The target is a CRM domain-containing protein from Desulfurococcaceae.

Target sequence: MRVDEEVHDKGIRERIKARIAGKTDLQLGKNGLTQGFIDEVKLRLEKHGVVKIRVLKSFRSNYTGDLEELAERIAGLSGGRVYEVRGFTITLVATPRREGEGRPG

Starting binder: HEMTDEEKLRELHNLIFDAQIFFFNSPKTAENKKKLEALLSKAQSFFRKARKKSSPKYAAKWDFYEKLLKNLEEMIAAQ

The two are predicted to dock like this:
């Protein structure tokens, strides 16, 4: 029970390392931010704790914001958090459940 | 002050994302569907007015955002 939750958190960090090694999960192309795309992001965040998205030229050449803005908006749509924007790749992670961490009164 | 094409595209972008955030984060009630329809209508009206006077240089960007608007409309209608 508690051990499963701790192992789950550590598994997420290892999954982040593996995904940073270059394998992308999803591609964001000219059809853009469809319900299907956002649902897939949510699913991977829920199941894996991490998702790596490659932003194709067909999307980024016409998108009026920068990739950091795009990453924050996808995080807001999916309930995730931005881990890294590197090149044309956005990595999102699930939000850890730690109350009071880093917010002392 | 008259907005540039880039400023208009950014405003449309924000209107669409505001509606998407509401869609994905709000309960599916009749009241919330009305709010979504109002947000969609605002974005569509802005799009039509802004595109009418746009420079041809931005046609591909306007086409891109038109597709995002159509996707949003379809999502709301499918509720």

All structures and binding outcomes here are computed predictions that experiments would have to confirm.

## Design 1: position 24

The starting binder is our template, the best design so far. Its F24 rests against target Q35 and I38. After replacing F with H at position 24, is predicted binding more or less avid?

Result: Less avid, it seems. No reliable binding arrangement emerges. Smaller, more polar histidine probably covers the nonpolar target I38 less well.

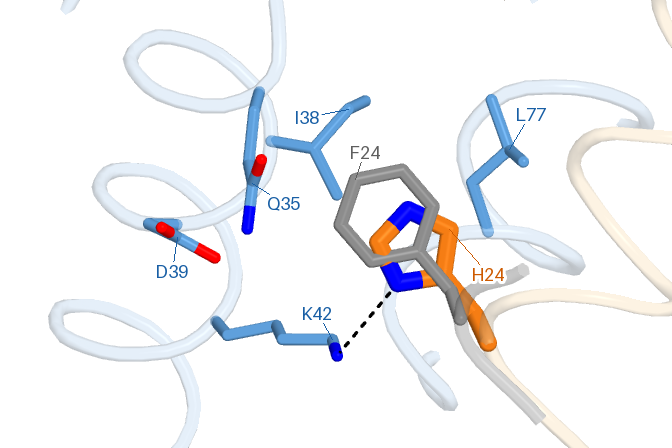
F to H at position 24, with the old side chain gray, the new one orange, and target residues including Q35 and I38 blue. Only one of the repeated predictions is pictured each time, with dashes for its possible hydrogen bonds; some don't hold up in repeat predictions, and the text doesn't count them.

## Design 2: position 20

Binder Q20 hydrogen-bonds to the backbone of target L33. What is the expected outcome of Q to R at position 20?

Result: Probably much diminished binding. The binder's placement becomes uncertain. Long, charged arginine may not fit where glutamine reaches the backbone.

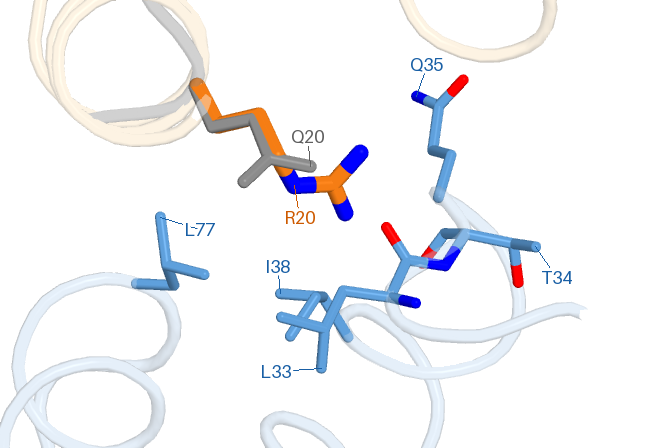
Q to R at position 20, overlaid on the template's pose near target L33.

## Design 3: positions 24 and 64

Binder F24 touches target Q35 and I38, while binder F64 meets target F59 and N62. Are F to W at position 24 and F to L at position 64 likely to harm binding?

Result: Yes, likely very harmful. No dependable complex is predicted. Tryptophan may crowd its site, or leucine may leave a gap.

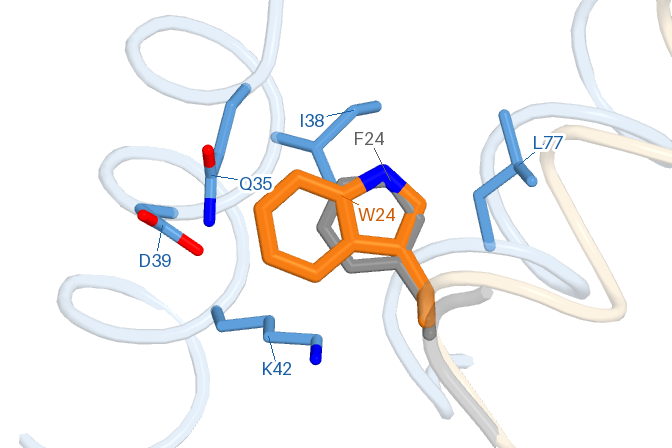
F to W at position 24, overlaid on the template's pose near target Q35 and I38.

## Design 4: position 60

Binder A60 only grazes target N62. Is predicted binding up, down or flat after A to K at position 60?

Result: Flat, so the template stays. Lysine also just brushes N62, suggesting a peripheral position. Elsewhere, binder R10 gains a salt bridge to target E69, without evident benefit.

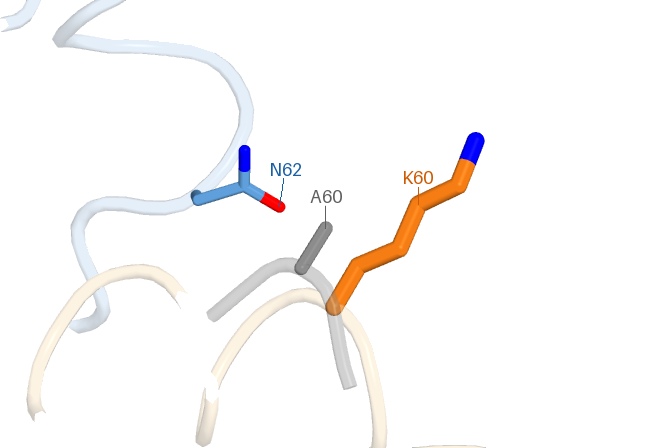
A to K at position 60, beside target N62.

## Design 5: positions 17 and 64

Binder F17 lies against target R73 and L77, and binder F64 against target F59 and N62. With F to W at position 17 and F to E at position 64, is the prediction better, worse or a tie?

Result: Far worse. The binder finds no convincing placement. Burying glutamate's charge beside target F59 could be costly, as could tryptophan's bulk.

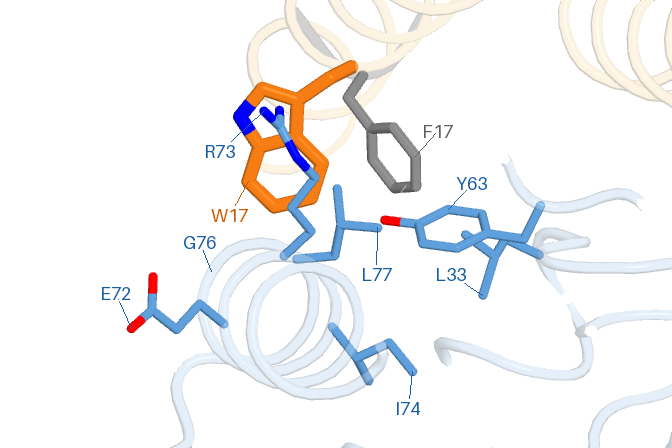
F to W at position 17, overlaid on the template's pose near target R73 and L77.

## Design 6: positions 25 and 65

Binder N25 skims target G76, while binder Y65 packs against target T64 and hydrogen-bonds to its side chain and backbone. After N to Y at position 25 and Y to R at position 65, is modelled binding more or less avid?

Result: Much less avid, it seems. The interface is unresolved. Losing tyrosine's fit against T64 is a plausible cause, though neither replacement is tested alone.

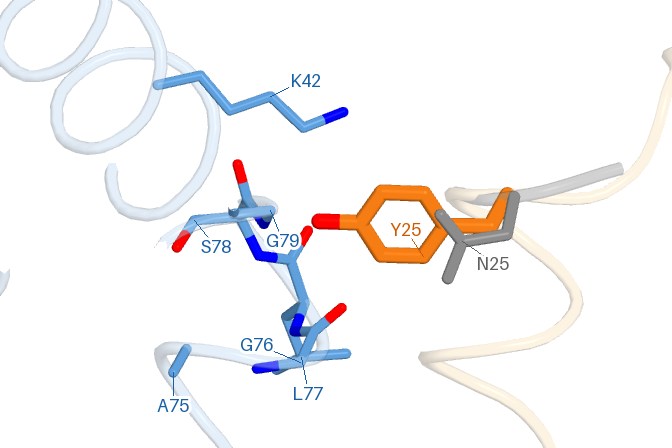
N to Y at position 25, overlaid on the template's pose near target G76.

## Design 7: position 21

Binder I21 contacts target L77. What should we expect from I to F at position 21?

Result: Probably greatly improved binding, and this becomes the template. F21 settles against target G76. Glycine lacks a side chain, so the ring may lie close along the target helix. Binder R10 also gains a salt bridge to target E69, and the backbone of binder H13 a hydrogen bond to target R73.

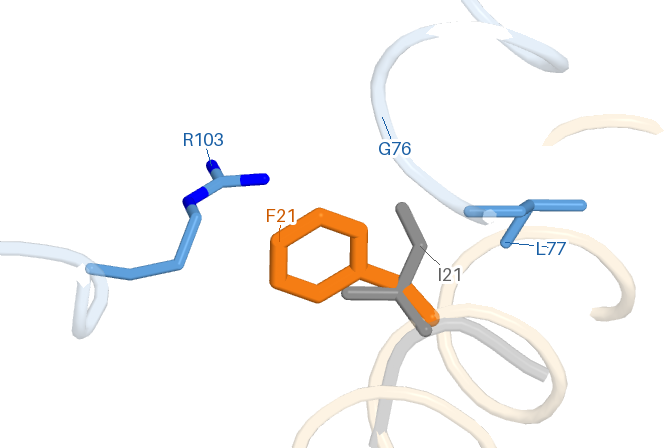
I to F at position 21, beside target G76 and L77.

## Design 8: positions 13 and 21

Binder H13 hydrogen-bonds to target Y63, T64, E69 and R73, and binder F21 covers target G76. Are H to K at position 13 and F to R at position 21 likely to hurt binding?

Result: Yes, likely severely. No trustworthy arrangement appears. Either new positive charge might repel target R73, and the ring over G76 is gone.

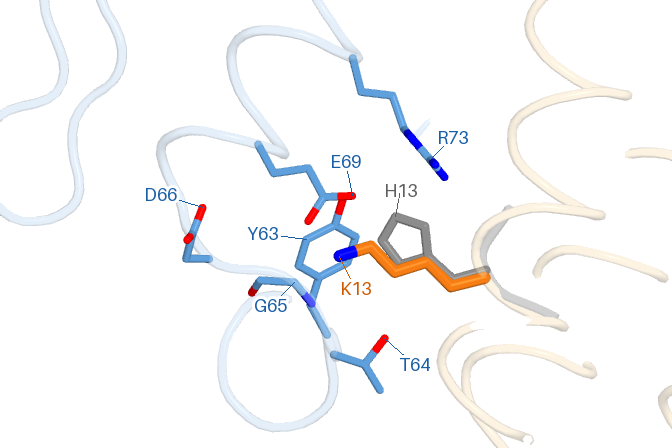
H to K at position 13, overlaid on the template's pose near target E69 and R73.

## Design 9: positions 21 and 61

Binder F21 sits on target G76, and binder K61 on target N62. Does computed binding go up, down or stay flat with F to Y at position 21 and K to L at position 61?

Result: Sharply down. The binding geometry is uncertain. Tyrosine's hydroxyl may lack room or a partner, or leucine may suit polar N62 poorly.

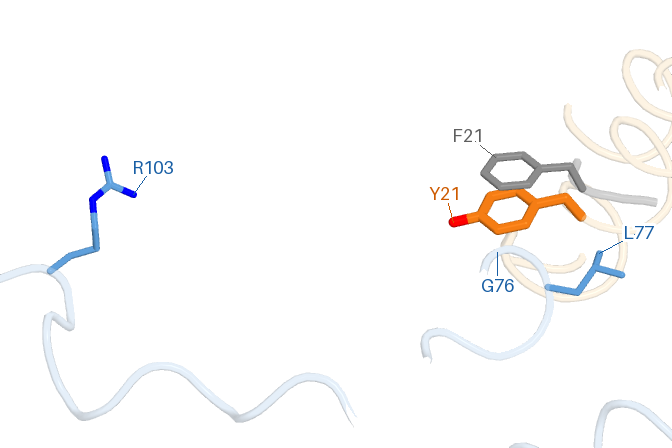
F to Y at position 21, beside target G76 and L77.

## Design 10: positions 61 and 67

Binder K61 leans on target N62, while binder K67 hardly reaches target N31. Would you tag K to R at position 61 plus K to N at position 67 as better, worse or a tie?

Result: Better, as predicted binding goes, and both enter the template. R61 keeps the N62 contact and hydrogen-bonds to target T64, while N67 bonds to the backbone of target K30. Either bond could help. Binder R10 and H13 also take over from binder L9 in packing against T64.

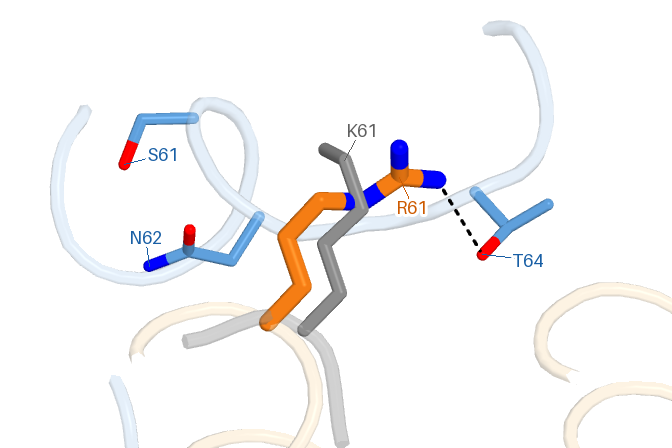
K to R at position 61, beside target N62 and T64.

## Design 11: positions 13 and 61

Binder H13 contacts target Y63, T64, E69 and R73, and binder R61 contacts target N62 and T64. After H to D at position 13 and R to K at position 61, is predicted binding more or less avid?

Result: More avid, it seems, and both carry forward. D13 forms a salt bridge with R73, which may outweigh repulsion from nearby E69. The restored K61 hydrogen-bonds to the backbone of target S61. Binder R10 and N67 gain hydrogen bonds to target T64 and N31, respectively, so the credit may be shared.

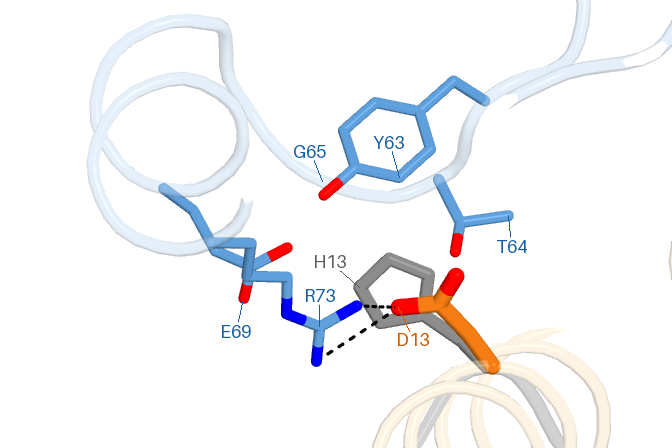
H to D at position 13, beside target E69 and R73.

## Design 12: positions 13 and 67

Binder D13 pairs with target R73, while binder N67 hydrogen-bonds to target K30 and N31. What is the expected effect of D to Q at position 13 with N to W at position 67?

Result: Probably much weaker binding. W67 keeps those hydrogen bonds, and Q13 touches target Y63 and bonds through its backbone to R73. The lost salt bridge may matter, as may lost hydrogen bonds from binder R10 and K61.

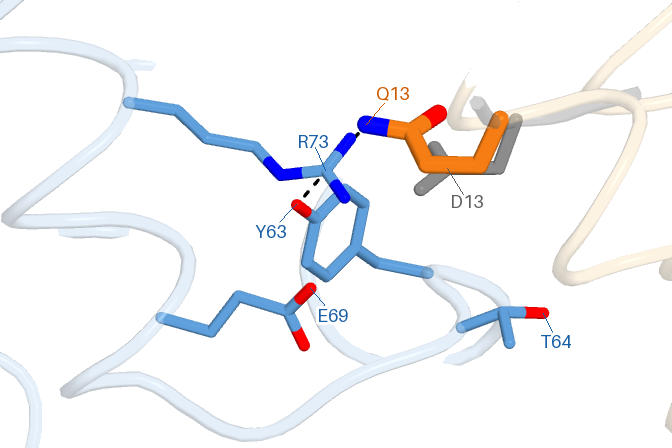
D to Q at position 13, beside target Y63 and R73.

## Design 13: positions 67 and 68

Binder N67 bonds to target K30 and N31, and binder L68 lightly touches the same loop. Are N to E at position 67 and L to K at position 68 likely to harm binding?

Result: Yes, likely very harmful. The binder cannot be placed reliably, so contacts offer no explanation. Charges pressed against this loop may be poorly accommodated.

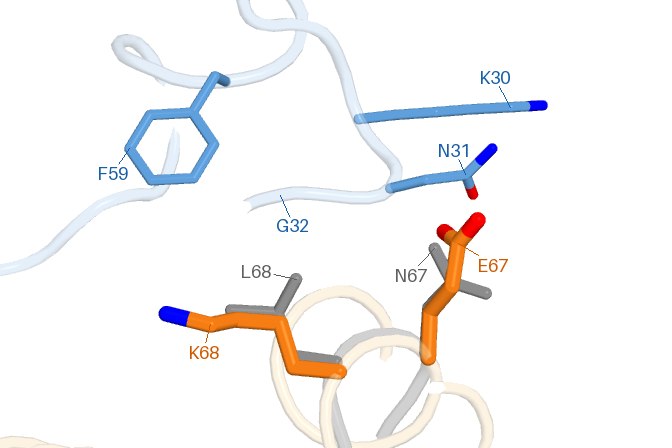
N to E at position 67 and L to K at position 68, overlaid on the template's pose near target K30 and N31.

## Design 14: positions 13 and 17

Binder D13 and F17 both meet target R73, and F17 also touches target L77. Up, down or flat: predicted binding after D to W at position 13 and F to E at position 17?

Result: Far down. W13 packs against target Y63, L70 and R73, and E17 takes over the R73 salt bridge. However, position 17 loses L77, binder F21 leaves target G76, and binder R10 leaves target T64. The new contacts apparently cannot compensate.

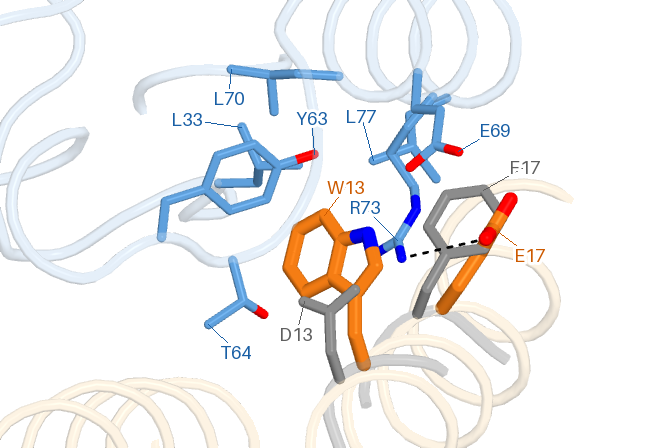
D to W at position 13 and F to E at position 17, beside target Y63, R73 and L77.

## Design 15: positions 23 and 64

Binder F23 rests on target Q35, and binder F64 nestles among target F59, N62 and Y63. Is the prediction for F to N at position 23 with F to L at position 64 better, worse or a tie?

Result: Far worse. No credible complex emerges. Design 3 shares L64, hinting that this site prefers a ring, but neither design isolates it.

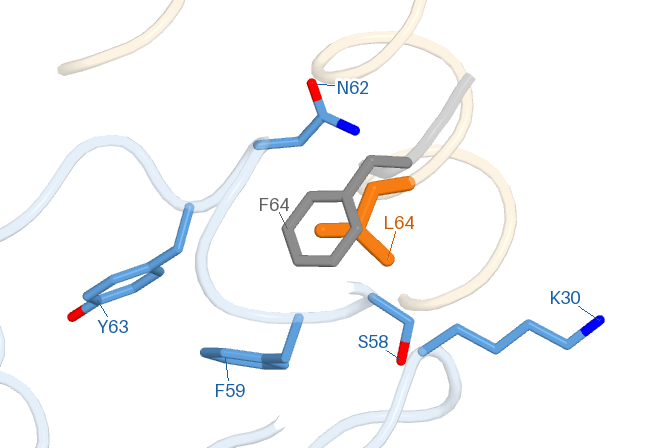
F to L at position 64, overlaid on the template's pose near target F59, N62 and Y63.

## Design 16: positions 9 and 23

Binder L9 scarcely contacts target T64, while binder F23 lies against target Q35. After L to D at position 9 and F to Y at position 23, is modelled binding more or less avid?

Result: Much less avid, it seems. With the binder's placement uncertain, the cause is unclear. Aspartate might destabilize the binder's first helix, or the added hydroxyl might fit poorly.

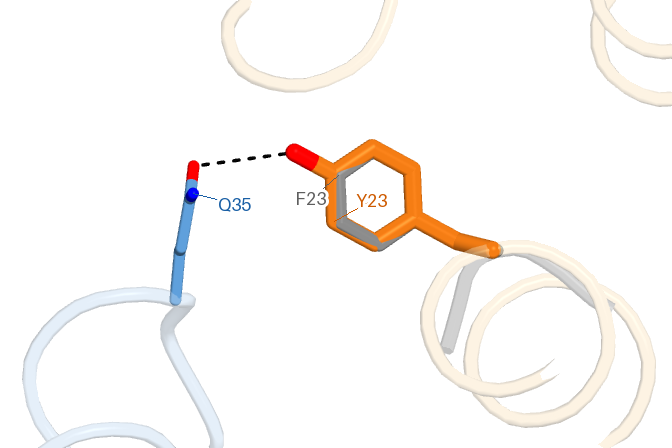
F to Y at position 23, beside target Q35.

## What the target wants

Design 11 is the overall best, predicted to bind far better than the start. It carries H to D at position 13, I to F at position 21 and K to N at position 67.

Final sequence: HEMTDEEKLRELDNLIFDAQFFFFNSPKTAENKKKLEALLSKAQSFFRKARKKSSPKYAAKWDFYENLLKNLEEMIAAQ

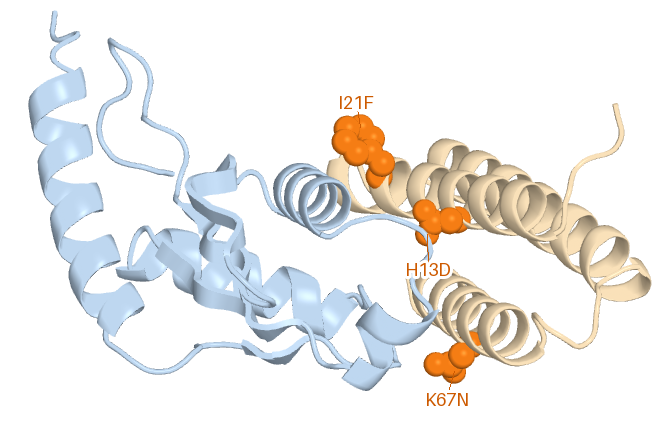
The final complex, with the target pale blue, the binder pale orange, and side chains that differ from the start as orange spheres.

On the binder's first helix, the predictions favor phenylalanine at position 21, over target G76 and L77, and at 24, against target Q35 and I38, along with glutamine over arginine at 20. Single replacements support these choices. Paired replacements suggest keeping F17 and F23 for packing, and a short acidic side chain at 13 facing target R73.

On the third helix, where the evidence at these positions is also paired, they favor aromatic F64 against target F59, with K61, Y65 and N67 hydrogen-bonding to the target's backbone.

They disfavor charges at the aromatic positions and smaller side chains in place of the rings. Even tyrosine or tryptophan in place of phenylalanine appears only in designs predicted to bind much worse.